# A nanobody against a PhnB-like domain-containing protein

The target was a PhnB-like domain-containing protein from Actinomycetes.

Target sequence: MTTRLNPYLGFRGDARTAMEFYQGVFGGELTMNTFAEFGASDDPADKDQIMHSQLETPNGLTLMGADTPASMPLDVGNNVSVSLSGEDEAELTGYWDKLAVGAQNTMGLNKAPWGDTFGMLTDKFGINWMVNISG

Starting nanobody, numbered sequentially rather than by an antibody scheme: QVQLQESGGGLVQAGGSLRLSCAASGSKSSFFFMGWYRQAPGKLRELVAAILPIRELIYADSVKGRFTISRDNAKNTVYLQMNSLKAEDTAVYYCNAAAFLRGSTDKYWGQGTQVTVSS

Predicted complex (target, then binder):
């Protein structure tokens, strides 16, 4: 297996809903495992918290996500964004339109000074995205 | 075929130490979970310690401060250093690992290794 770089998204209790949302955006196969099914949860109220999940899209993208236990720090920031770029306007606009549902801090898809179509958003789960369409 | 091989169990006096090893063979995939469980006679199997993909370490309350889990990714091997052993630590210790395969989770178990702590 060749080396890969994949986004690994951290959540505070809503990883299942977030990853199902991304499955709706990108399509593909979503696999999720809970802390409870590994015996790693002491609180029945947290039985659905996600220990690890992975989305494999039809076009070969991989997105991962998990819930961070309350006992561990999770610092939500703005210094990292997941960038979607390419030349397929229909595909990328489709992703943007779905990611934008409930989004905040949106800079809409518009012609950028470098000639591409560019946008930025923070989705409803707090994940920062960029979309750049070349050509 | 993935196989897990535990080693390092045995008989030890209370207060002593043991180091368990679990070597994975037959897999080139990264495991997103590697951990140790134990089962004492008449009790349910319980999680003792685990390593998760985001470098999160989990320990059962009864072993915190005494046991340390670690991993050598190059060897696909996980270790459990058990210090200050008590009679209540007597159990069969099992290694468990999990990986994704084609949209599902595959879990693998070792055969177990006996740890017996004498007074």
């Amino acid at each position: 297996m060749t080396t890969r770089l994949n986004p690994y998204l951290g959540f505070r209790g809503d990883a299942r809903t977030a990853m199902e949302f991304y499955q709706g955006v990108f399509g593909g196969e979503l696999t999720m495992n809970t802390f409870a099914e590994f015996g790693a949860s002491d609180d029945p109220a947290d039985k659905d918290q996600i220990m690890h999940s992975q989305l494999e899209t039809p076009n070969g993208l991989t997105l991962m996500g998990a819930d961070t236990p309350a006992s561990m720090p999770l610092d939500v920031g703005n210094n990292v964004s997941v960038s979607l770029s390419g030349e397929d306007e229909a595909e990328l606009t489709g992703y943007w339109d779905k990611l934008a549902v409930g989004a905040q801090n949106t800079m809409g898809l518009n012609k950028a000074p470098w000639g591409d179509t560019f946008g930025m958003l923070t989705d409803k789960f707090g994940i920062n995205w960029m979309v750049n369409i070349s050509g | 075929q993935v196989q897990l091989q535990e080693s390092g169990g045995g008989l030890v006096q209370a207060g002593g130490s043991l180091r368990l090893s679990c070597a994975a063979s037959g897999s080139k995939s990264s495991f997103f979970f590697m951990g140790w469980y134990r089962q004492a006679p008449g009790k349910l199997r319980e999680l003792v310690a685990a390593i998760l993909p985001i470098r999160e370490l989990i320990y059962a309350d009864s072993v915190k401060g005494r046991f340390t889990i670690s991993r050598d990714n190059a060897k696909n091997t996980v270790y459990l250093q058990m210090n200050s052993l008590k009679a209540e630590d007597t159990a069969v210790y099992y290694c468990n690992a999990a990986a994704f395969l084609r949209g599902s989770t595959d879990k693998y178990w070792g055969q177990g290794t006996q740890v017996t702590v004498s007074s």

All structures and changes in binding described here were predicted, not measured.

## CDR2 and CDR3 along the target's strands and helix

The first mutant carried L52I/P53A in the binder's CDR2, where L52 had rested on target F35 and M51, and P53 on target Y8 and H52. By prediction, it bound less tightly than the starting design. No reliable pose emerged, though branching closer to the backbone and removing proline's constraint could both have reshaped the loop.

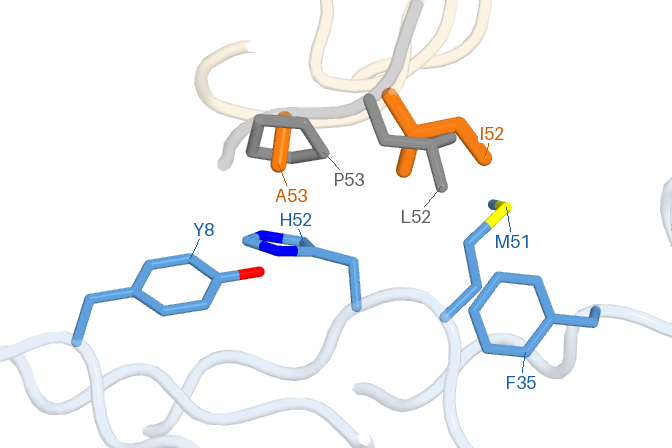
L52I/P53A near target Y8, F35, M51 and H52, with old side chains gray, new ones orange and target residues blue. The close-ups each come from a single predicted structure, whose polar contacts are dashed; a bond that most other predictions lack is treated as absent in the text.

The next mutant paired P53A with F100Y in CDR3, whose phenylalanine had lain across target T31, H52, S53 and Q54. It roughly kept its predicted affinity and was not adopted. A53 made no lasting contact, while Y100 retained the packing and added hydrogen bonds to target N33 and the H52 backbone. A loss and a gain may have cancelled.

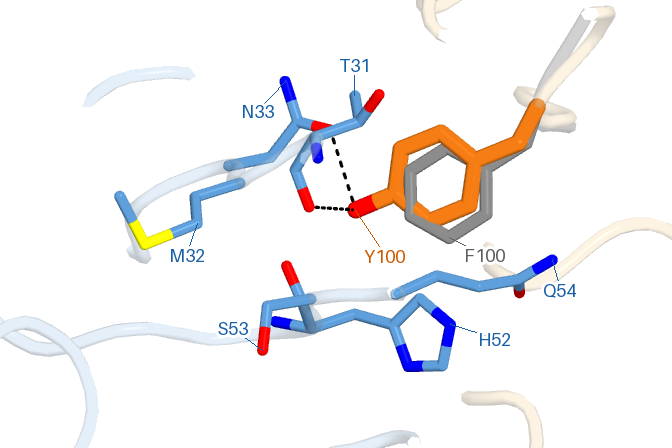
F100Y beside target T31, N33, H52, S53 and Q54.

E56M/K107R altered binder E56 in CDR2, which had touched target P69 and M72, and K107 in CDR3, which had leaned on target F38. Affinity was estimated to be higher than at the start, and this became the best design so far. M56 kept the same neighbors, plausibly suiting their nonpolar surface better than a charged glutamate. R107 stayed on F38 and hydrogen-bonded to the target's E37 backbone, although binder F32 lost touch with target N33. Either mutation could have supplied the gain.

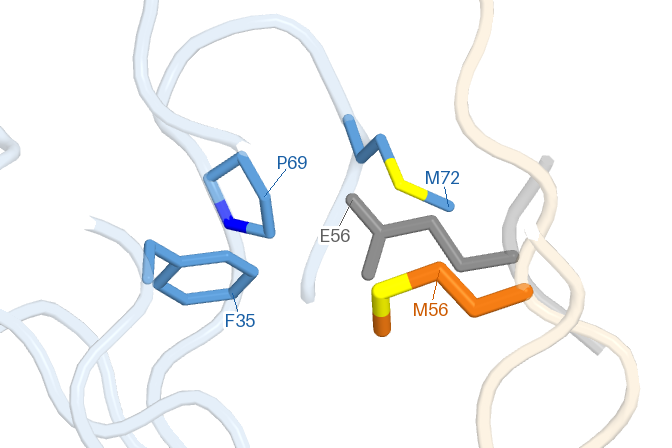
E56M beside target F35, P69 and M72.

In I58S/N96Y, binder I58 of CDR2 had packed against target F35, while N96 of CDR3 had only grazed target F38. Relative to the best design so far, predicted binding deteriorated. The pose was uncertain, but serine may have left F35 poorly covered, or tyrosine may have crowded the base of CDR3.

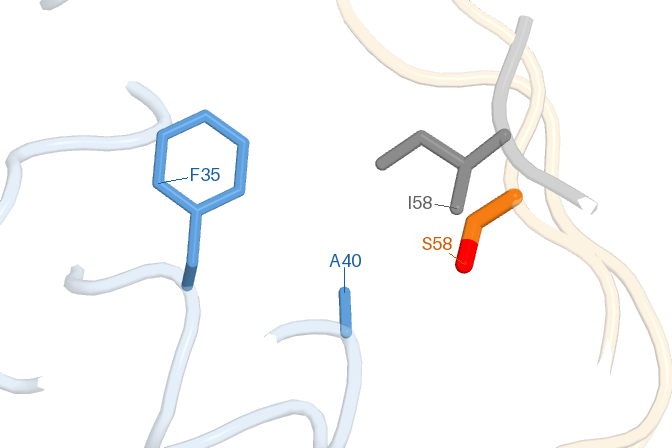
I58S near target F35 and A40.

R102H/R107W replaced two CDR3 arginines: R102, with no persistent target contact, and R107, which had engaged target E37 and F38. The mutant was expected to fall far short of the best design so far. It gave no trustworthy pose to explain why, though tryptophan would lack arginine's flexible reach, and both mutations removed positive charge facing an acidic protein.

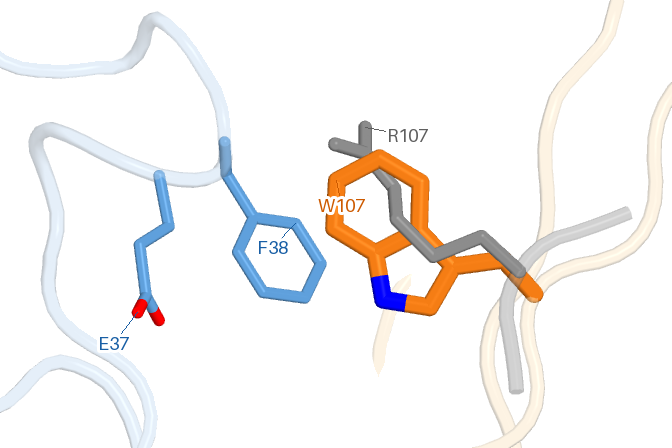
R107W near target E37 and F38.

## CDR1 and CDR3 around target N33 and H52

F32L/F100Y changed binder F32 in CDR1, which had contacted target F38, M51 and H52, and F100, then resting on target T31 and Q54. Carrying both, the binder was predicted to bind like the best design so far, which stayed in place. L32 reached only H52, and Y100 added contact with target E56 but no hydrogen bonds. The reduced packing at position 32 was apparently tolerated or offset.

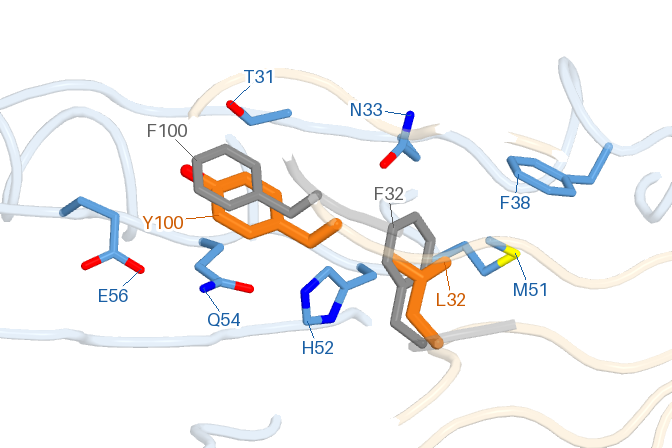
F32L/F100Y among target T31, F38, M51, H52, Q54 and E56.

F100Y/S104E again changed the CDR3 ring on target T31 and Q54, together with binder S104, which had merely brushed T31. In the model, this mutant bound more tightly and became the best design so far. Y100 extended onto target H52 and S53 and hydrogen-bonded to N33 and the H52 backbone, while E104 remained peripheral. Those bonds may have helped, but F100Y had appeared twice without a net gain, so it could not take sole credit.

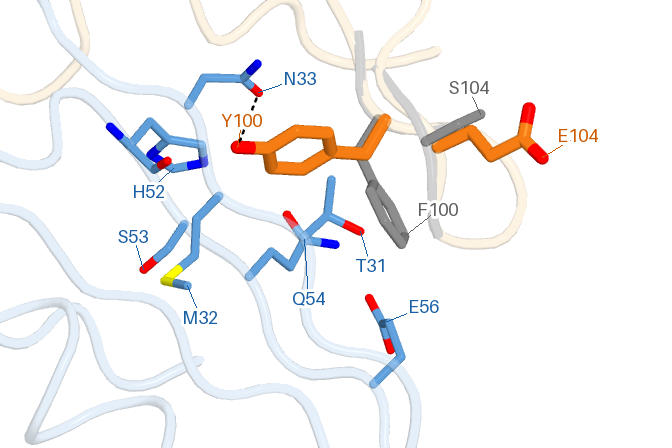
F100Y/S104E near target T31, N33, H52, S53 and Q54.

F33N/Y100H replaced that tyrosine, with its two hydrogen bonds, and binder F33 in CDR1, which had packed against target F38 and M51. The mutant lost much of its predicted affinity. The new asparagine kept both neighbors but offered a polar amide to a hydrophobic patch, a likely mismatch. H100 still bonded to target N33 but lost the backbone bond and contact with S53 and Q54. Binder F32 regained target N33, evidently without compensating.

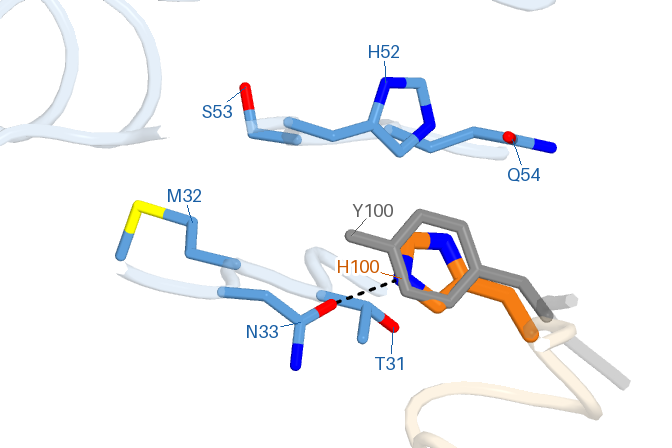
Y100H beside target T31, N33, H52, S53 and Q54.

With F32Y/E104N, the residues replaced were binder F32, on target F38, M51 and H52, and E104, scarcely touching target T31. Affinity was estimated to be far lower than that of the best design so far. Y32 hydrogen-bonded to target N33 and kept H52 but left F38 and M51. N104 had no stable contact, and binder G103 lost its backbone bond to T31. Since leucine had shed the same packing without a net penalty, the added hydroxyl or a disturbed CDR3 seemed likelier causes.

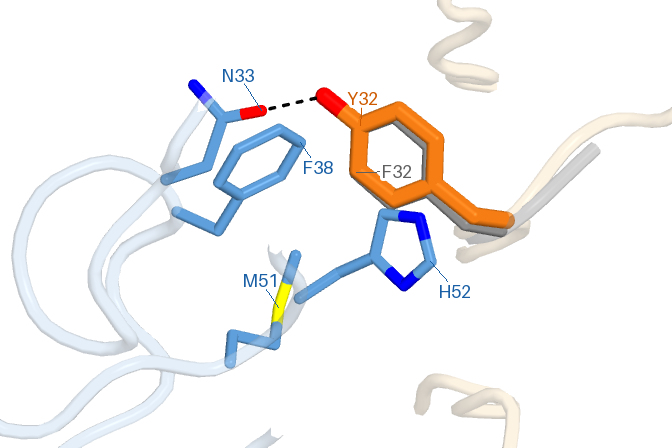
F32Y among target N33, F38, M51 and H52.

## The patch formed by target F35, F38 and M51

L52Y/E104L combined changes at binder L52, now touching only target M51, and the peripheral E104. Predicted binding deteriorated relative to the best design so far. Y52 reached target F35 as well, but binder M56, which had settled against F35, lost that contact, suggesting competition for the same space. L104 hardly met the target, and binder R107 recovered its intermittent bond to the target's E37 backbone.

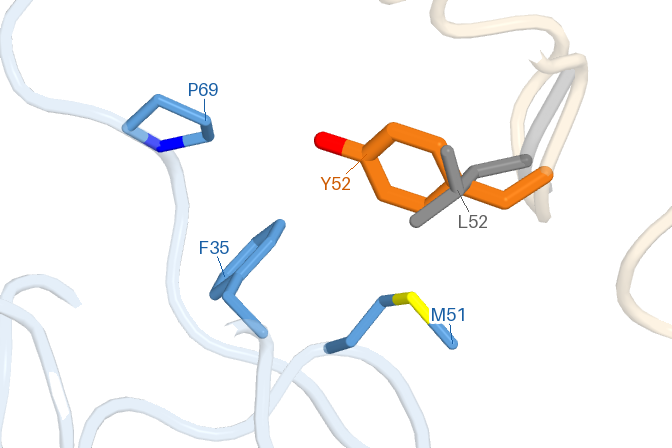
L52Y near target F35, M51 and P69.

F33V/I58V shortened two hydrophobic binder side chains: F33, on target F38 and M51, and I58, on target F35 and A40. Given these mutations, binding was expected to fall well below that of the best design so far. No dependable pose was obtained, but shrinking both residues may have left the patch underpacked.

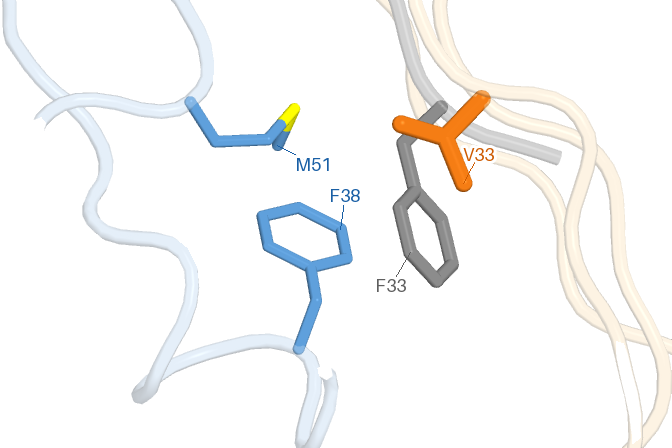
F33V near target F38 and M51.

F33I/I58F changed the same two residues, trading the ring on target F38 and M51 for a branched chain and doing the reverse beside F35. This binder was predicted to bind worse than the best design so far. I33 kept both partners, while F58 left F35 for target A40 and S41, and binder L52 picked up F35. Hydrophobicity alone seemed insufficient without the matching shape.

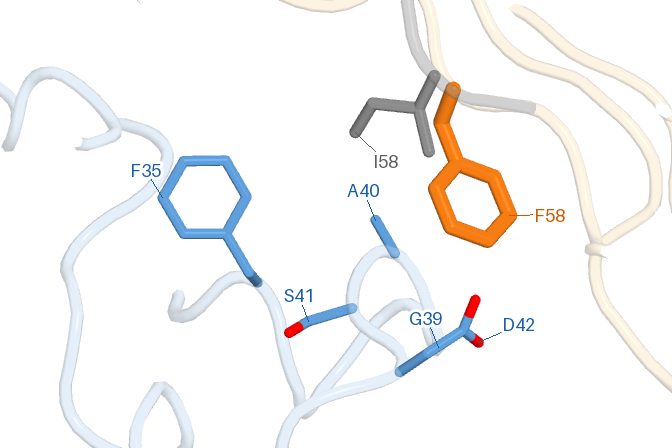
I58F near target F35, A40 and S41.

L52K/Y100R put positive charges in place of binder L52, on target M51, and Y100, spread over target T31 and H52 through Q54. The mutant was modelled as binding far less tightly than the best design so far. K52 hydrogen-bonded to the M51 backbone and R100 to T31, but the tyrosine's bonds disappeared and binder P53 lost target Y8 and H52. The new bonds probably did not repay the lost packing and the cost of partly burying charges.

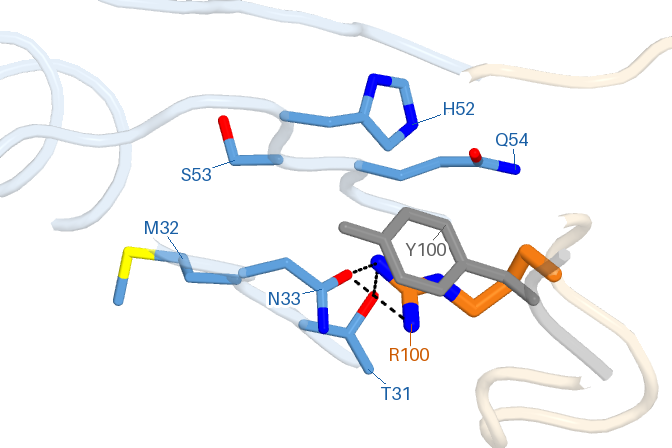
Y100R beside target T31, N33, H52, S53 and Q54.

L52Y/G103S changed the leucine on target M51 together with binder G103 in CDR3, whose backbone had hydrogen-bonded to target E29 and T31. Predicted affinity dropped sharply. Y52 again gained target F35 as binder M56 lost it, while binder F32 gained target N33. S103 kept the T31 bond but only packed against E29, so glycine's backbone freedom may have mattered here.

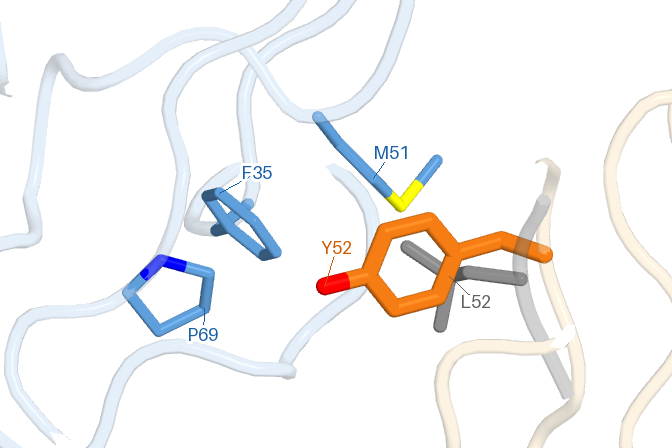
L52Y beside target F35, M51 and P69.

F33V/M56Y altered binder F33, on target F38 and M51, and M56, on target F35, P69 and M72. Its estimated affinity was lower than that of the best design so far. Both new residues kept their partners, and binder F32 lost target M51, so the contacts explained little. Valine may have filled the site less fully, consistent with the other mutants lacking F33.

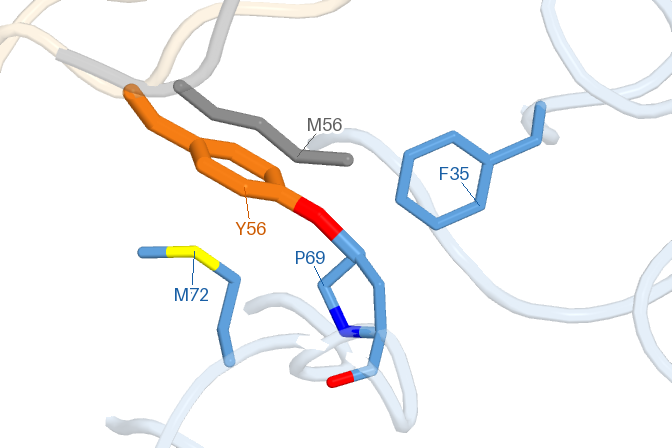
M56Y among target F35, P69 and M72.

## CDR1 and CDR3 across the target's sheet

F32W/T105I enlarged the CDR1 ring touching target F38, M51 and H52, and replaced T105 in CDR3, which had hydrogen-bonded to target N33. Predicted binding was essentially unchanged, and the best design so far was retained. W32 added N33 to its contacts, I105 moved onto F38, and binder D61 no longer sat near the like-charged target D42. These changes may have balanced the lost hydrogen bond.

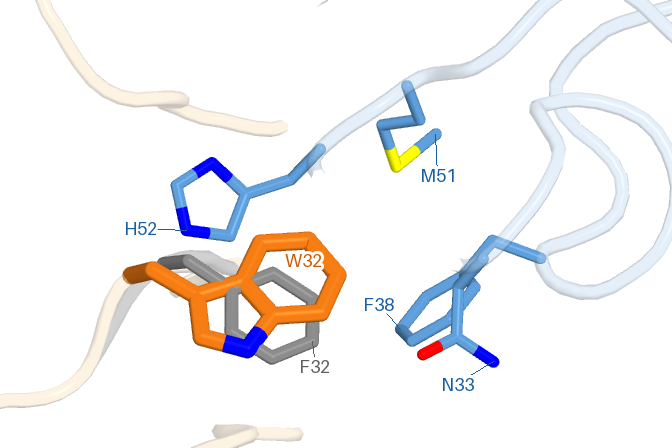
F32W among target N33, F38, M51 and H52.

S30D/Y100I changed binder S30 in CDR1, which had no regular target contact, and Y100, which had covered the target's strands and bonded to N33 and H52. The mutant was expected to surpass the best design so far and replaced it. D30 barely reached target M1, while I100 touched only T31 and Q54, without hydrogen bonds. Binder F32 regained target N33, and P53 lost target H52. The contacts did not explain the gain, but the tyrosine's bonds were evidently dispensable in this combination.

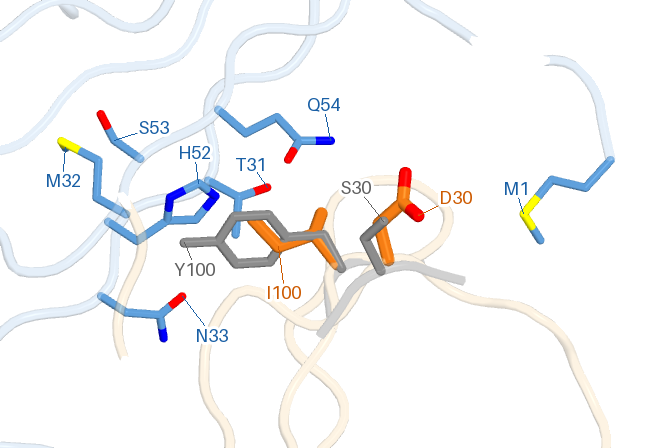
S30D/Y100I near target M1, T31, N33, H52 and Q54.

## What the predictions favored at this interface

The best design overall carried S30D/E56M/F100I/S104E/K107R. It was predicted to bind far better than the starting nanobody, with moderate confidence in the modelled interface.

Final sequence: QVQLQESGGGLVQAGGSLRLSCAASGSKSDFFFMGWYRQAPGKLRELVAAILPIRMLIYADSVKGRFTISRDNAKNTVYLQMNSLKAEDTAVYYCNAAAILRGETDRYWGQGTQVTVSS

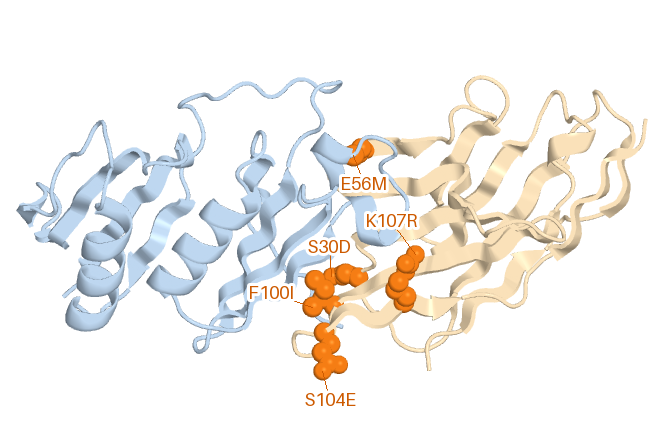
The final complex, with the target pale blue, the binder pale orange and side chains differing from the start as orange spheres.

The predictions favored close hydrophobic packing over target F35, F38 and M51, supplied by binder F32, F33, L52 and I58, with methionine at 56 extending to target P69 and M72. Every mutant that changed F33, L52 or I58 had lower predicted affinity, although each carried a second mutation. Binder position 32 was more forgiving, accepting leucine or tryptophan in the pairs tried.

Against target T31 and Q54, binder position 100 suited isoleucine, phenylalanine or tyrosine. Around it, the favored design kept the G103 backbone bond to target T31, the T105 bond to target N33 and arginine at 107 on target F38. Binder P53 and I54 covered target Y8, while framework Y37 and L47 met target F38 through A40. Acidic residues at binder positions 30 and 104 accompanied predicted gains, for unclear reasons.

The combinations to avoid put smaller or polar residues on the hydrophobic patch, tyrosine at binder position 32 or 52, histidine or arginine at 100, serine at 103, or tryptophan at 107. Overall, the predictions favored preserving nonpolar fit over adding hydrogen bonds at its expense.